# Designing an antibody against a Priestia helix-turn-helix protein

The target is a helix-turn-helix domain-containing protein from Priestia, possibly just one domain of it. Its site spans helices, loops and a little strand, mixing charged, polar and hydrophobic side chains.

Target sequence: MFRRKVMLTINYGRCLLQDHLDRHRMSQARLSELSGVNRKLINDYIHHRKYMTLVTAVRISIVLNVTPLDLYEWTK

The binder is an antibody Fv, with VH and VL each numbered sequentially.

Starting design: VH: EVQLEQSGAELMKPGASVKISCKATGYSFTLNWIEWIKQRPGHSLEWIGEIRLLLDDTYYNEKVKGKVTFTADASSNTAYMQLSSLTSEDSAVYYCARYYRGDTYWGQGTTLTVSS VL: DIELTQSPATLSVTPGDSVSLSCRASQSVRSFLHWYQQKSHESPRLLIKYASTSLSGIPSRFSGSGSGTDFTLSINSVETEDFGVYFCQQMKKLPVTFGGGTKLDIK

A model of the two together, with the target as the first chain:
């Protein structure tokens, strides 16, 4: 039995946002309109220039009908 | 508890049209997307397409373009799939499935038999 | 269209055995690969989404792995309720497509 705190390591992997858009035939512009997330930010997420905040991920996931965790691959 | 209840089995002649219904209970119908899937024995499952109610949007598999029409009635929480110009190739079990937050729940299926 | 090839077509096992079911895609679907179970006379049930994420209420003996073109559904210690047909599905590229299925039979 471990006596010290187990540190769980989880990291962002690939952003799946463009894949979700392609699956649902939705443009970045349409996602921006429906989610209220700035179009430049959406492009930045897709091209790995920025990571989504939790609130932003929730907004986007509602529009795409997925969970926020479904927006990224996750690595350890 | 979410339930999808589909209309009963249909026996049809070639050339006819049929409308299969999918009634949802236990959730807000307009928040869900409805998928339609065809299952024939000896063949892979075939995705027919989807209707996305809040987005007022539909997508049909190119293979069924012109044969299938999706509609929905929010007041009765019911989605419909109409198949036209029936042939024996249309004999199958047809499922509707609720797509919500990355999960799917399937109706019981509707058996369609087309015979001359 | 992206073709999904499942193997083996049939797998005969005794309850308690551990098994692996294979799904191979004709081109990369990244992690957009899902697994369904269909028991006799029942509708399909989603087990695993995005290659490895289990749905709520799915027994822990089911697990998924893989990325790209090669995917595996593992069942650790098969139970009698697990017999049926298992399908993979890709949702990376339209049209959505399914594998031909693997039938899990009692030996």
């Amino acid at each position: 039995m471990f006596r010290r705190k187990v540190m769980l390591t989880i990291n962002y992997g690939r952003c799946l946002l463009q894949d979700h858009l392609d699956r649902h035939r939705m443009s970045q512009a349409r996602l921006s309109e429906l989610s209220g997330v700035n179009r430049k930010l959406i492009n930045d997420y897709i091209h790995h220039r920025k990571y989504m905040t939790l609130v932003t991920a929730v907004r986007i996931s509602i529009v795409l009908n997925v969970t926020p965790l479904d927006l990224y691959e996750w690595t350890k | 508890e979410v339930q999808l209840e589909q209309s009963g089995a249909e026996l049809m002649k070639p050339g006819a049209s049929v409308k299969i219904s999918c009634k949802a209970t236990g959730y807000s119908f307009t928040l869900n997307w409805i998928e339609w899937i065809k299952q024939r024995p000896g063949h892979s499952l075939e995705w027919i397409g989807e209707i996305r109610l809040l987005l007022d949007d539909t997508y049909y598999n190119e293979k069924v373009k012109g044969k299938v029409t999706f509609t929905a009635d929010a007041s009765s929480n019911t989605a419909y799939m109409q198949l036209s110009s029936l042939t024996s190739e249309d004999s199958a079990v047809y499922y509707c499935a609720r797509y919500y937050r990355g999960d799917t729940y399937w109706g019981q299926g509707t058996t369609l038999t087309v015979s001359s | 269209d992206i073709e999904l090839t499942q193997s083996p077509a049939t797998l005969s096992v005794t309850p308690g055995d551990s098994v692996s079911l294979s799904c191979r895609a004709s081109q990369s679907v990244r992690s957009f690969l899902h697994w369904y179970q269909q028991k006799s006379h029942e509708s399909p049930r989603l087990l695993i989404k995005y290659a490895s994420t289990s749905l709520s209420g799915i027994p822990s003996r089911f697990s998924g792995s893989g990325s790209g073109t090669d995917f595996t559904l593992s069942i650790n210690s098969v139970e009698t309720e697990d017999f049926g047909v298992y399908f993979c599905q890709q949702m990376k590229k339209l049209p959505v497509t399914f594998g031909g299925g693997t039938k899990l039979d009692i030996k």

All structures and effects described here are model predictions, and none has been checked by experiment. Each round mutates the working design, the best so far, and is judged against it. Binder residues are marked VH or VL; unmarked residues in the explanations belong to the target.

## Round 1

Problem: What does the framework mutation VL Lys49→Gly do?

Solution: The predicted effect is negative. VL Lys49 forms a salt bridge with Asp70, and with glycine the complex cannot be modelled reliably. The charge pair may help position VL. The working design stays.

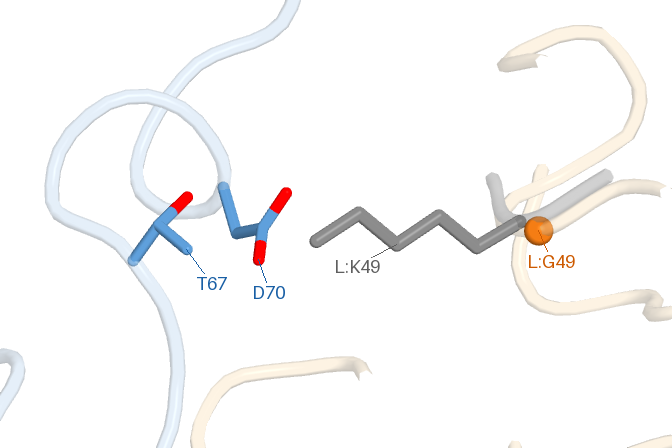
VL Lys49→Gly near target Thr67 and Asp70, with the old side chain gray, the new one orange and target residues blue. In every panel, a dashed line is a polar contact in that particular model; the text goes by what most predictions agree on, which may be fewer bonds.

## Round 2

Problem: How do VH Gly102→Tyr in CDR-H3 and VL Leu94→Asp in CDR-L3 fare together?

Solution: The pair is predicted to be damaging and is dropped. The tyrosine rests against Val66 and Thr67 but lacks glycine's backbone hydrogen bond with Asn65. The aspartate replaces leucine's packing on Arg23 with a salt bridge, and also pairs with Arg25. Elsewhere, VL loses packing on Arg14, Leu16 and Asp19. Neither mutation can be blamed alone.

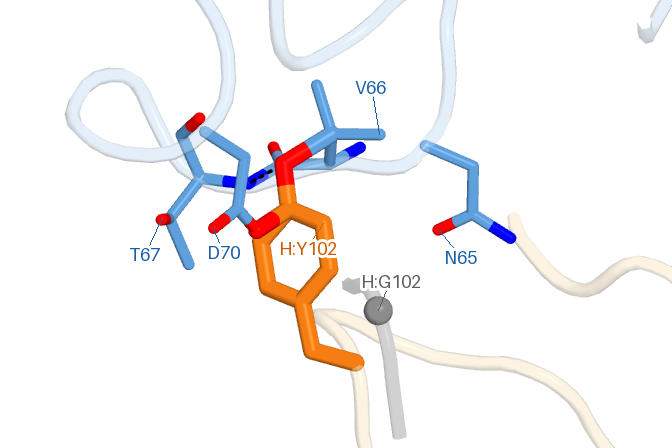
VH Gly102→Tyr with target Asn65, Val66, Thr67 and Asp70.

## Round 3

Problem: What follows from VL Ser31→Asp in CDR-L1?

Solution: The predicted effect is strongly negative, so serine stays. It only grazes Leu16 and Glu73, yet aspartate leaves the binder without a dependable placement. Repulsion from Glu73 is a plausible cause.

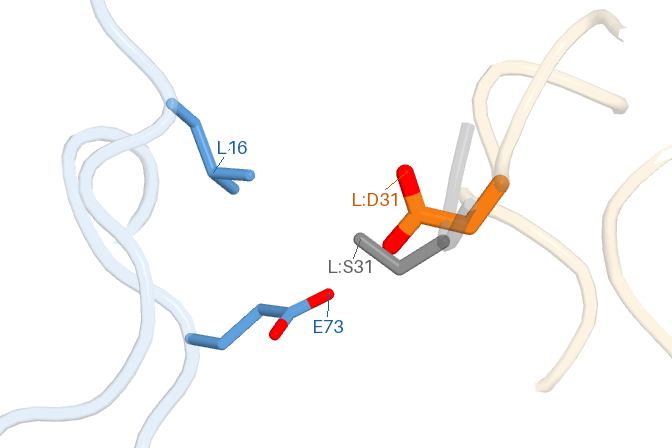
VL Ser31→Asp with target Leu16 and Glu73.

## Round 4

Problem: What happens with VH Arg52→Glu in CDR-H2 plus VL Lys92→Arg in CDR-L3?

Solution: Together they are predicted to be advantageous, and both enter the working design. Locally, contacts shrink. VH Arg52 packs on His24 and hydrogen-bonds to its backbone, whereas glutamate holds no steady contact. VL Lys92 forms a salt bridge with Asp19, which arginine only brushes.

Nearby, VH Asp57 gains a salt bridge with Arg25 and the VH Leu31 backbone bonds to Asn65, though VH loses packing on Leu34, Leu64 and Asn65. A more acidic CDR-H2 may suit the target's arginines, but the credit cannot be divided between the mutations.

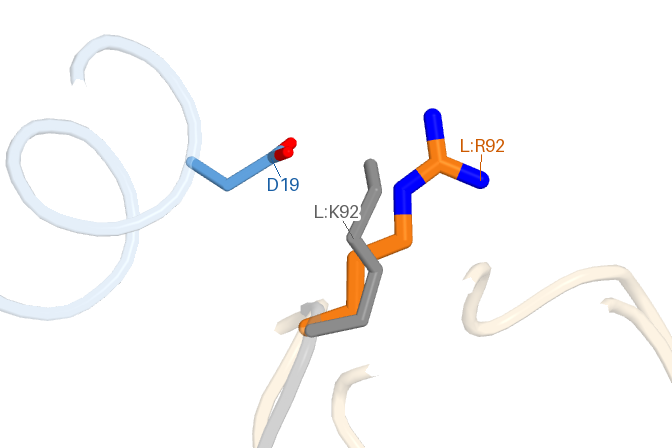
VL Lys92→Arg with target Asp19.

## Round 5

Problem: How does the design respond to VL Leu94→Trp?

Solution: Tryptophan is predicted to be severely damaging and is rejected. Leucine lies against Arg23 and Arg25, while the mutant yields no trustworthy complex. The large, rigid ring may not fit there.

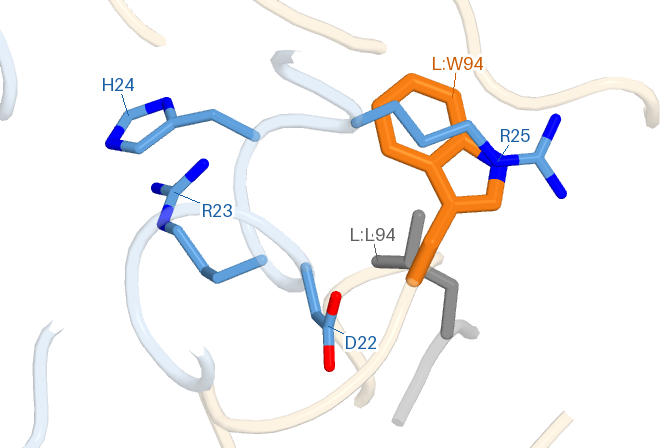
VL Leu94→Trp with target Asp22, Arg23, His24 and Arg25.

## Round 6

Problem: What is the effect of VH Tyr99→Phe in CDR-H3?

Solution: It is predicted to be tolerated, with no clear gain. Tyrosine now makes only glancing contact with Asn65, and phenylalanine packs on Val66. The hydroxyl appears dispensable, but the working design is unchanged.

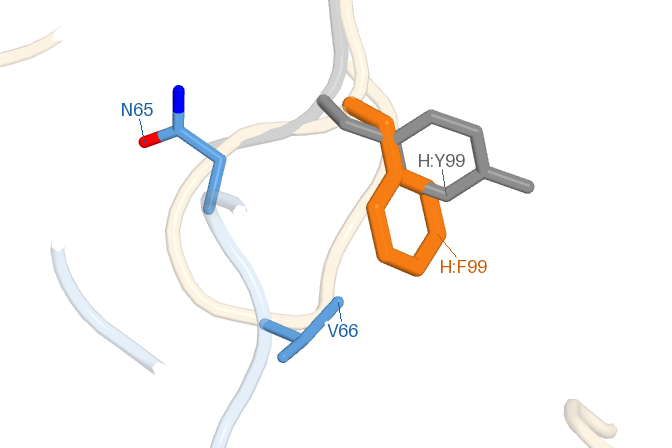
VH Tyr99→Phe with target Asn65 and Val66.

## Round 7

Problem: What comes of combining VH Leu31→Trp in CDR-H1 with VH Glu50→Gly in CDR-H2?

Solution: The predicted effect is strongly negative, and neither is kept. Beforehand, VH Leu31 bonds to Asn65 through its backbone, and VH Glu50 forms salt bridges with Arg23 and Arg25. Afterward, the binder's position is uncertain. Added bulk, lost charge or both could be responsible.

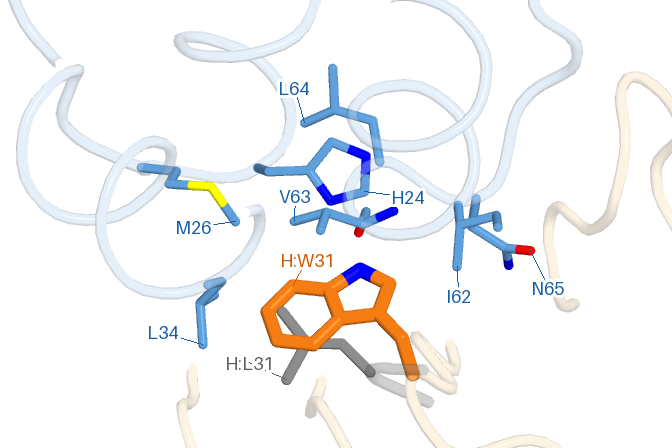
VH Leu31→Trp with nearby target residues, including His24, Leu34, Leu64 and Asn65.

## Round 8

Problem: How do VH Glu35→Leu in CDR-H1 and VL Tyr50→Phe in CDR-L2 perform?

Solution: This combination is predicted to be damaging and is set aside. Leucine cannot replace glutamate's salt bridge with Arg23, and the bridge from VH Asp57 to Arg25 also goes. Phenylalanine preserves tyrosine's packing on His20 and Asp70 and adds Val66. The lost acid is the likelier culprit, although it is not tested alone.

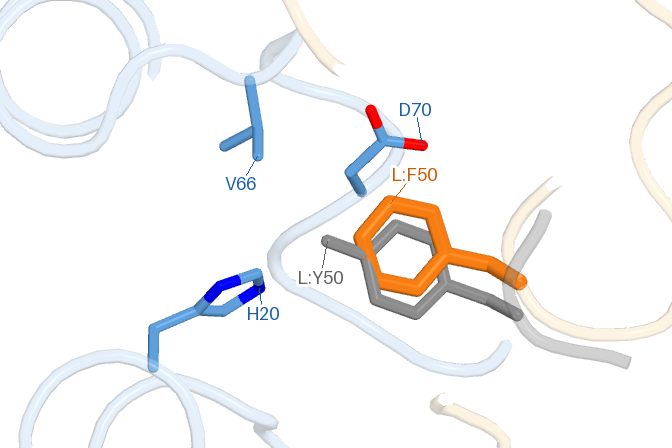
VL Tyr50→Phe with target His20, Val66 and Asp70.

## Round 9

Problem: What does VL Tyr50→Asn do?

Solution: The predicted effect is negative, so tyrosine remains. Its ring covers His20 and Asp70, while the smaller asparagine scarcely reaches Asp70. VL Phe32 also loses His20, suggesting that the ring supports the packing around it.

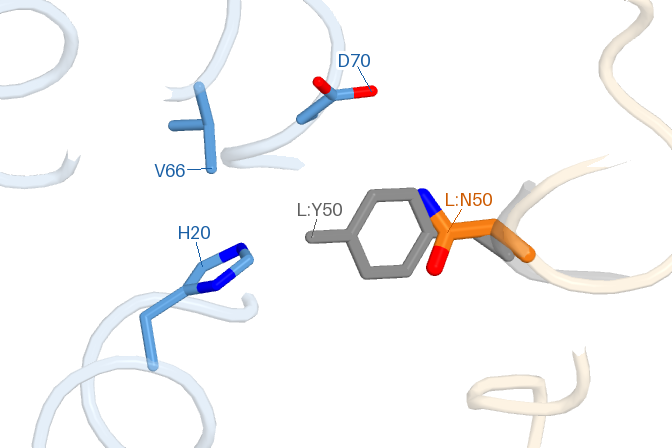
VL Tyr50→Asn with target His20, Val66 and Asp70.

## Round 10

Problem: What results from VL Leu94→Glu?

Solution: Glutamate is predicted to be highly damaging and is discarded. It forms a salt bridge with Arg25 but gives up leucine's packing on both arginines. VH Asp57 loses Arg25, and VH Leu31 and VH Arg101 lose backbone bonds to Asn65. A new bond from VH Tyr99 to Asp70 apparently cannot compensate. Leucine's nonpolar fit seems to matter more than another charge.

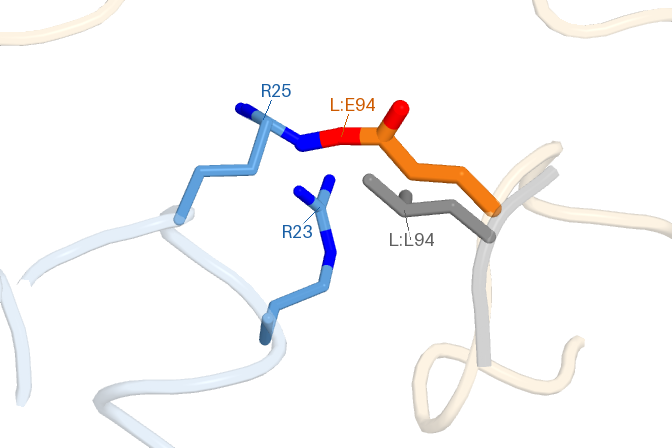
VL Leu94→Glu with target Arg23 and Arg25.

## Round 11

Problem: What happens when VH Arg101→Lys in CDR-H3 accompanies VL Tyr50→Ile?

Solution: The predicted effect is sharply negative, and the working design stands. Lysine keeps the charge, yet the backbone hydrogen bond with Asn65 gives way to faint contact with Asn65 and Thr67. Isoleucine packs on Leu16 and Asp70 but loses His20. Either loss could contribute.

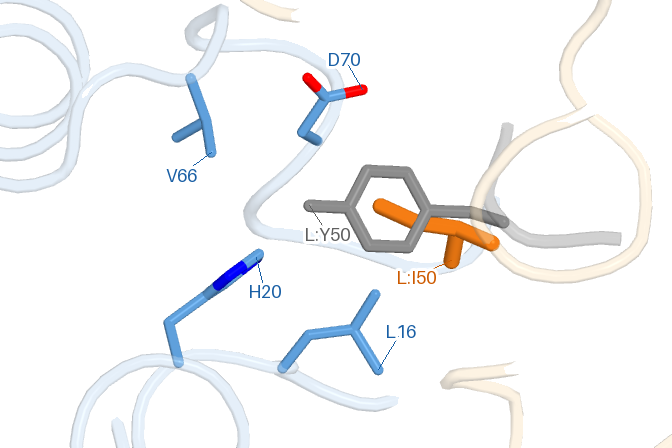
VL Tyr50→Ile with target Leu16, His20, Val66 and Asp70.

## Round 12

Problem: How does VH Tyr99→Lys fare?

Solution: The predicted effect is positive, and lysine joins the working design. Where tyrosine hardly meets Asn65, the new residue hydrogen-bonds to it through the backbone. VH Trp33 gains packing on Arg23 and Asn65, and VH Glu52 bonds to His24, while VH Leu31 loses its Asn65 bond. Since phenylalanine makes little difference, swapping the ring for a flexible chain may let VH settle more closely.

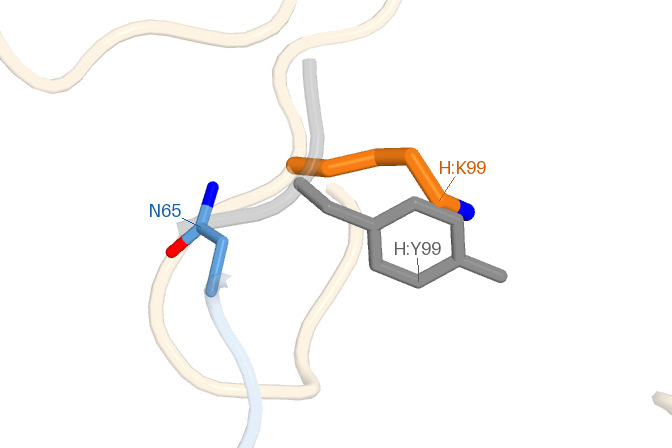
VH Tyr99→Lys with target Asn65.

## Round 13

Problem: What is the outcome of VL Tyr50→Arg?

Solution: Arginine is predicted to be damaging and is not adopted. It packs on Asp70 and adds a salt bridge there, but loses tyrosine's contact with His20. VL Lys49 also stops packing on Asp70. A second cation for the same acid seems a poor trade for the ring.

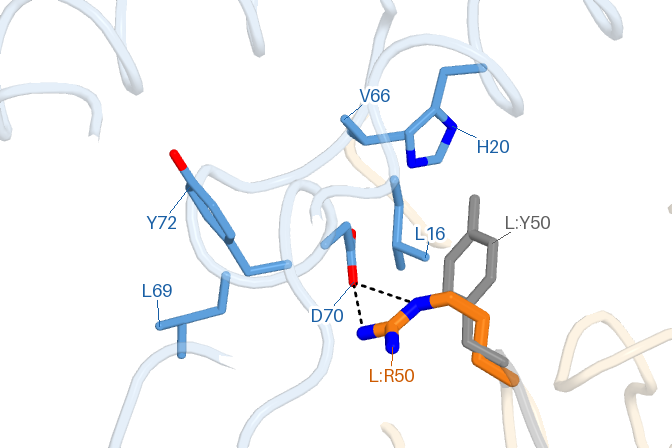
VL Tyr50→Arg with nearby target residues, including Leu16, His20, Val66 and Asp70.

## Round 14

Problem: What does VH Asn32→Ser in CDR-H1 do?

Solution: The predicted effect is neutral, and asparagine is retained. Neither residue touches the target consistently, which probably explains the indifference.

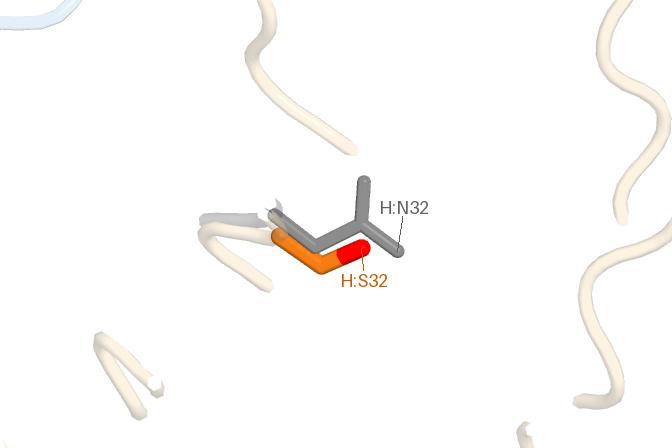
VH Asn32→Ser, with no target residue close enough to be drawn.

## Round 15

Problem: How does the design respond to VL Met91→Glu in CDR-L3?

Solution: This mutation is predicted to be advantageous and is carried forward. Methionine packs on Arg23; glutamate keeps that packing and adds a salt bridge. Unlike glutamate at VL position 94, it supplies charge without sacrificing a contact, which probably accounts for the gain.

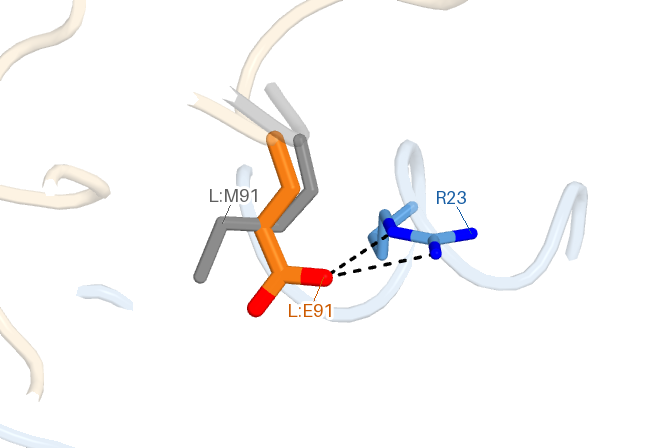
VL Met91→Glu with target Arg23.

## Round 16

Problem: What follows from VH Tyr59→His in CDR-H2?

Solution: The predicted effect is negative, so tyrosine stays. Both rings lie against Arg25, but with histidine, VH Glu50 loses its bridge to Arg25, VH Leu55 loses Met26 and VH Trp33 loses Asn65. The larger ring may hold Arg25 and its neighbours in place.

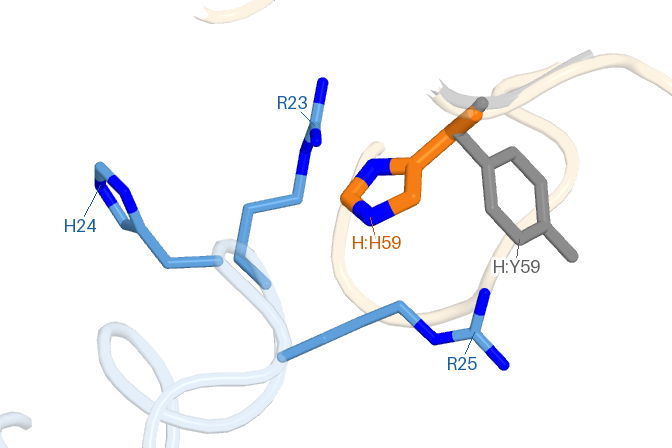
VH Tyr59→His with target Arg23, His24 and Arg25.

## Round 17

Problem: What comes of VL Tyr50→Glu?

Solution: It is predicted to be damaging and is left out. Packing on His20 and Asp70 is replaced by a negative charge beside Asp70, which probably repels it. VH contacts shift too, gaining Leu34 and Met26 packing while losing contacts with Arg23, His24 and Asn65.

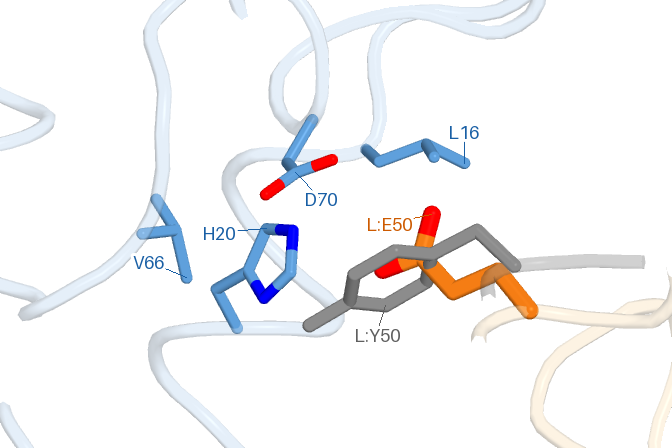
VL Tyr50→Glu with target Leu16, His20, Val66 and Asp70.

## Round 18

Problem: What is the effect of VH Glu50→Ala?

Solution: The predicted effect is strongly negative, and glutamate is kept. Alanine forfeits the salt bridges to Arg23 and Arg25, and VL Leu94 loses its packing on Arg25. VH Tyr59 gains a bond to the His24 backbone, apparently too little to compensate. Losing this acid could also explain round 7.

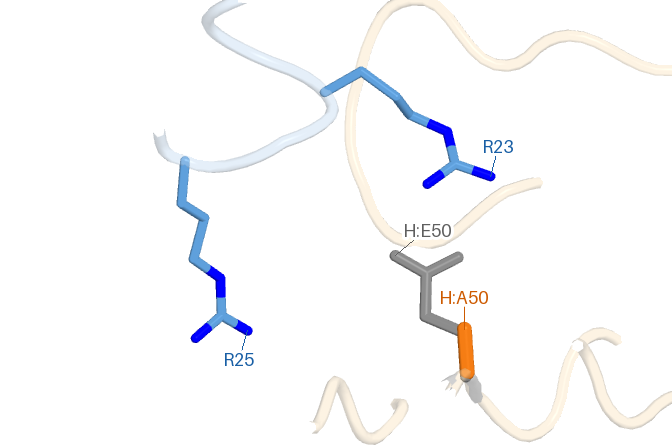
VH Glu50→Ala with target Arg23 and Arg25.

## The resulting design

The best design comes from round 15 and carries VH Arg52→Glu, VH Tyr99→Lys, VL Met91→Glu and VL Lys92→Arg. It is predicted to be far better than the start, with a confidently modelled interface. In it, VH Glu52 and VL Arg92 form salt bridges with Arg25 and Asp19 respectively, both absent when those mutations first appear.

Final design: VH: EVQLEQSGAELMKPGASVKISCKATGYSFTLNWIEWIKQRPGHSLEWIGEIELLLDDTYYNEKVKGKVTFTADASSNTAYMQLSSLTSEDSAVYYCARKYRGDTYWGQGTTLTVSS VL: DIELTQSPATLSVTPGDSVSLSCRASQSVRSFLHWYQQKSHESPRLLIKYASTSLSGIPSRFSGSGSGTDFTLSINSVETEDFGVYFCQQERKLPVTFGGGTKLDIK

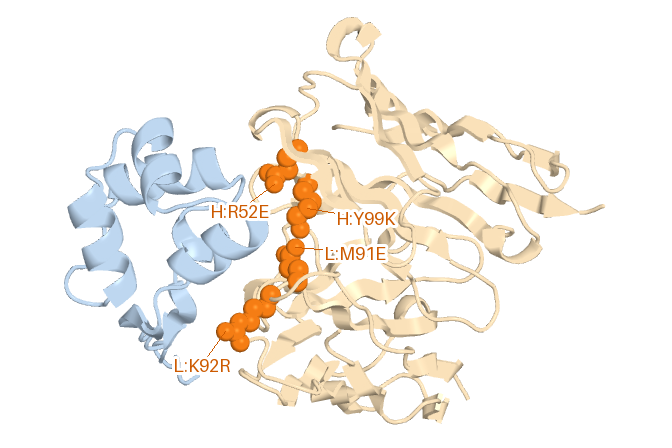
The whole final complex, with the target pale blue, the binder pale orange and side chains that differ from the start as orange spheres.

## What this target wants

The predictions favor acids around the target's Arg23 and Arg25. VH Glu50 bridges both, VH Glu35 and VL Glu91 pair with Arg23, and VH Glu52 and VH Asp57 pair with Arg25. These arginines also want packing, supplied by VL Leu94, VH Tyr59 and VH Trp33.

Asn65 is held by backbone hydrogen bonds from VH Lys99, VH Arg101 and VH Gly102. The target's acids suit basic partners: VL Lys49 for Asp70, and VL Arg30 and VL Arg92 for Asp19. His20 favors aromatic cover from VL Phe32 and VL Tyr50.

The predictions argue against removing VH Glu50 or VL Lys49, placing acids beside Asp70 or Glu73, shrinking VH Tyr59, or replacing VL Leu94 with a bulky or acidic residue. A new salt bridge is favored where it preserves the existing packing.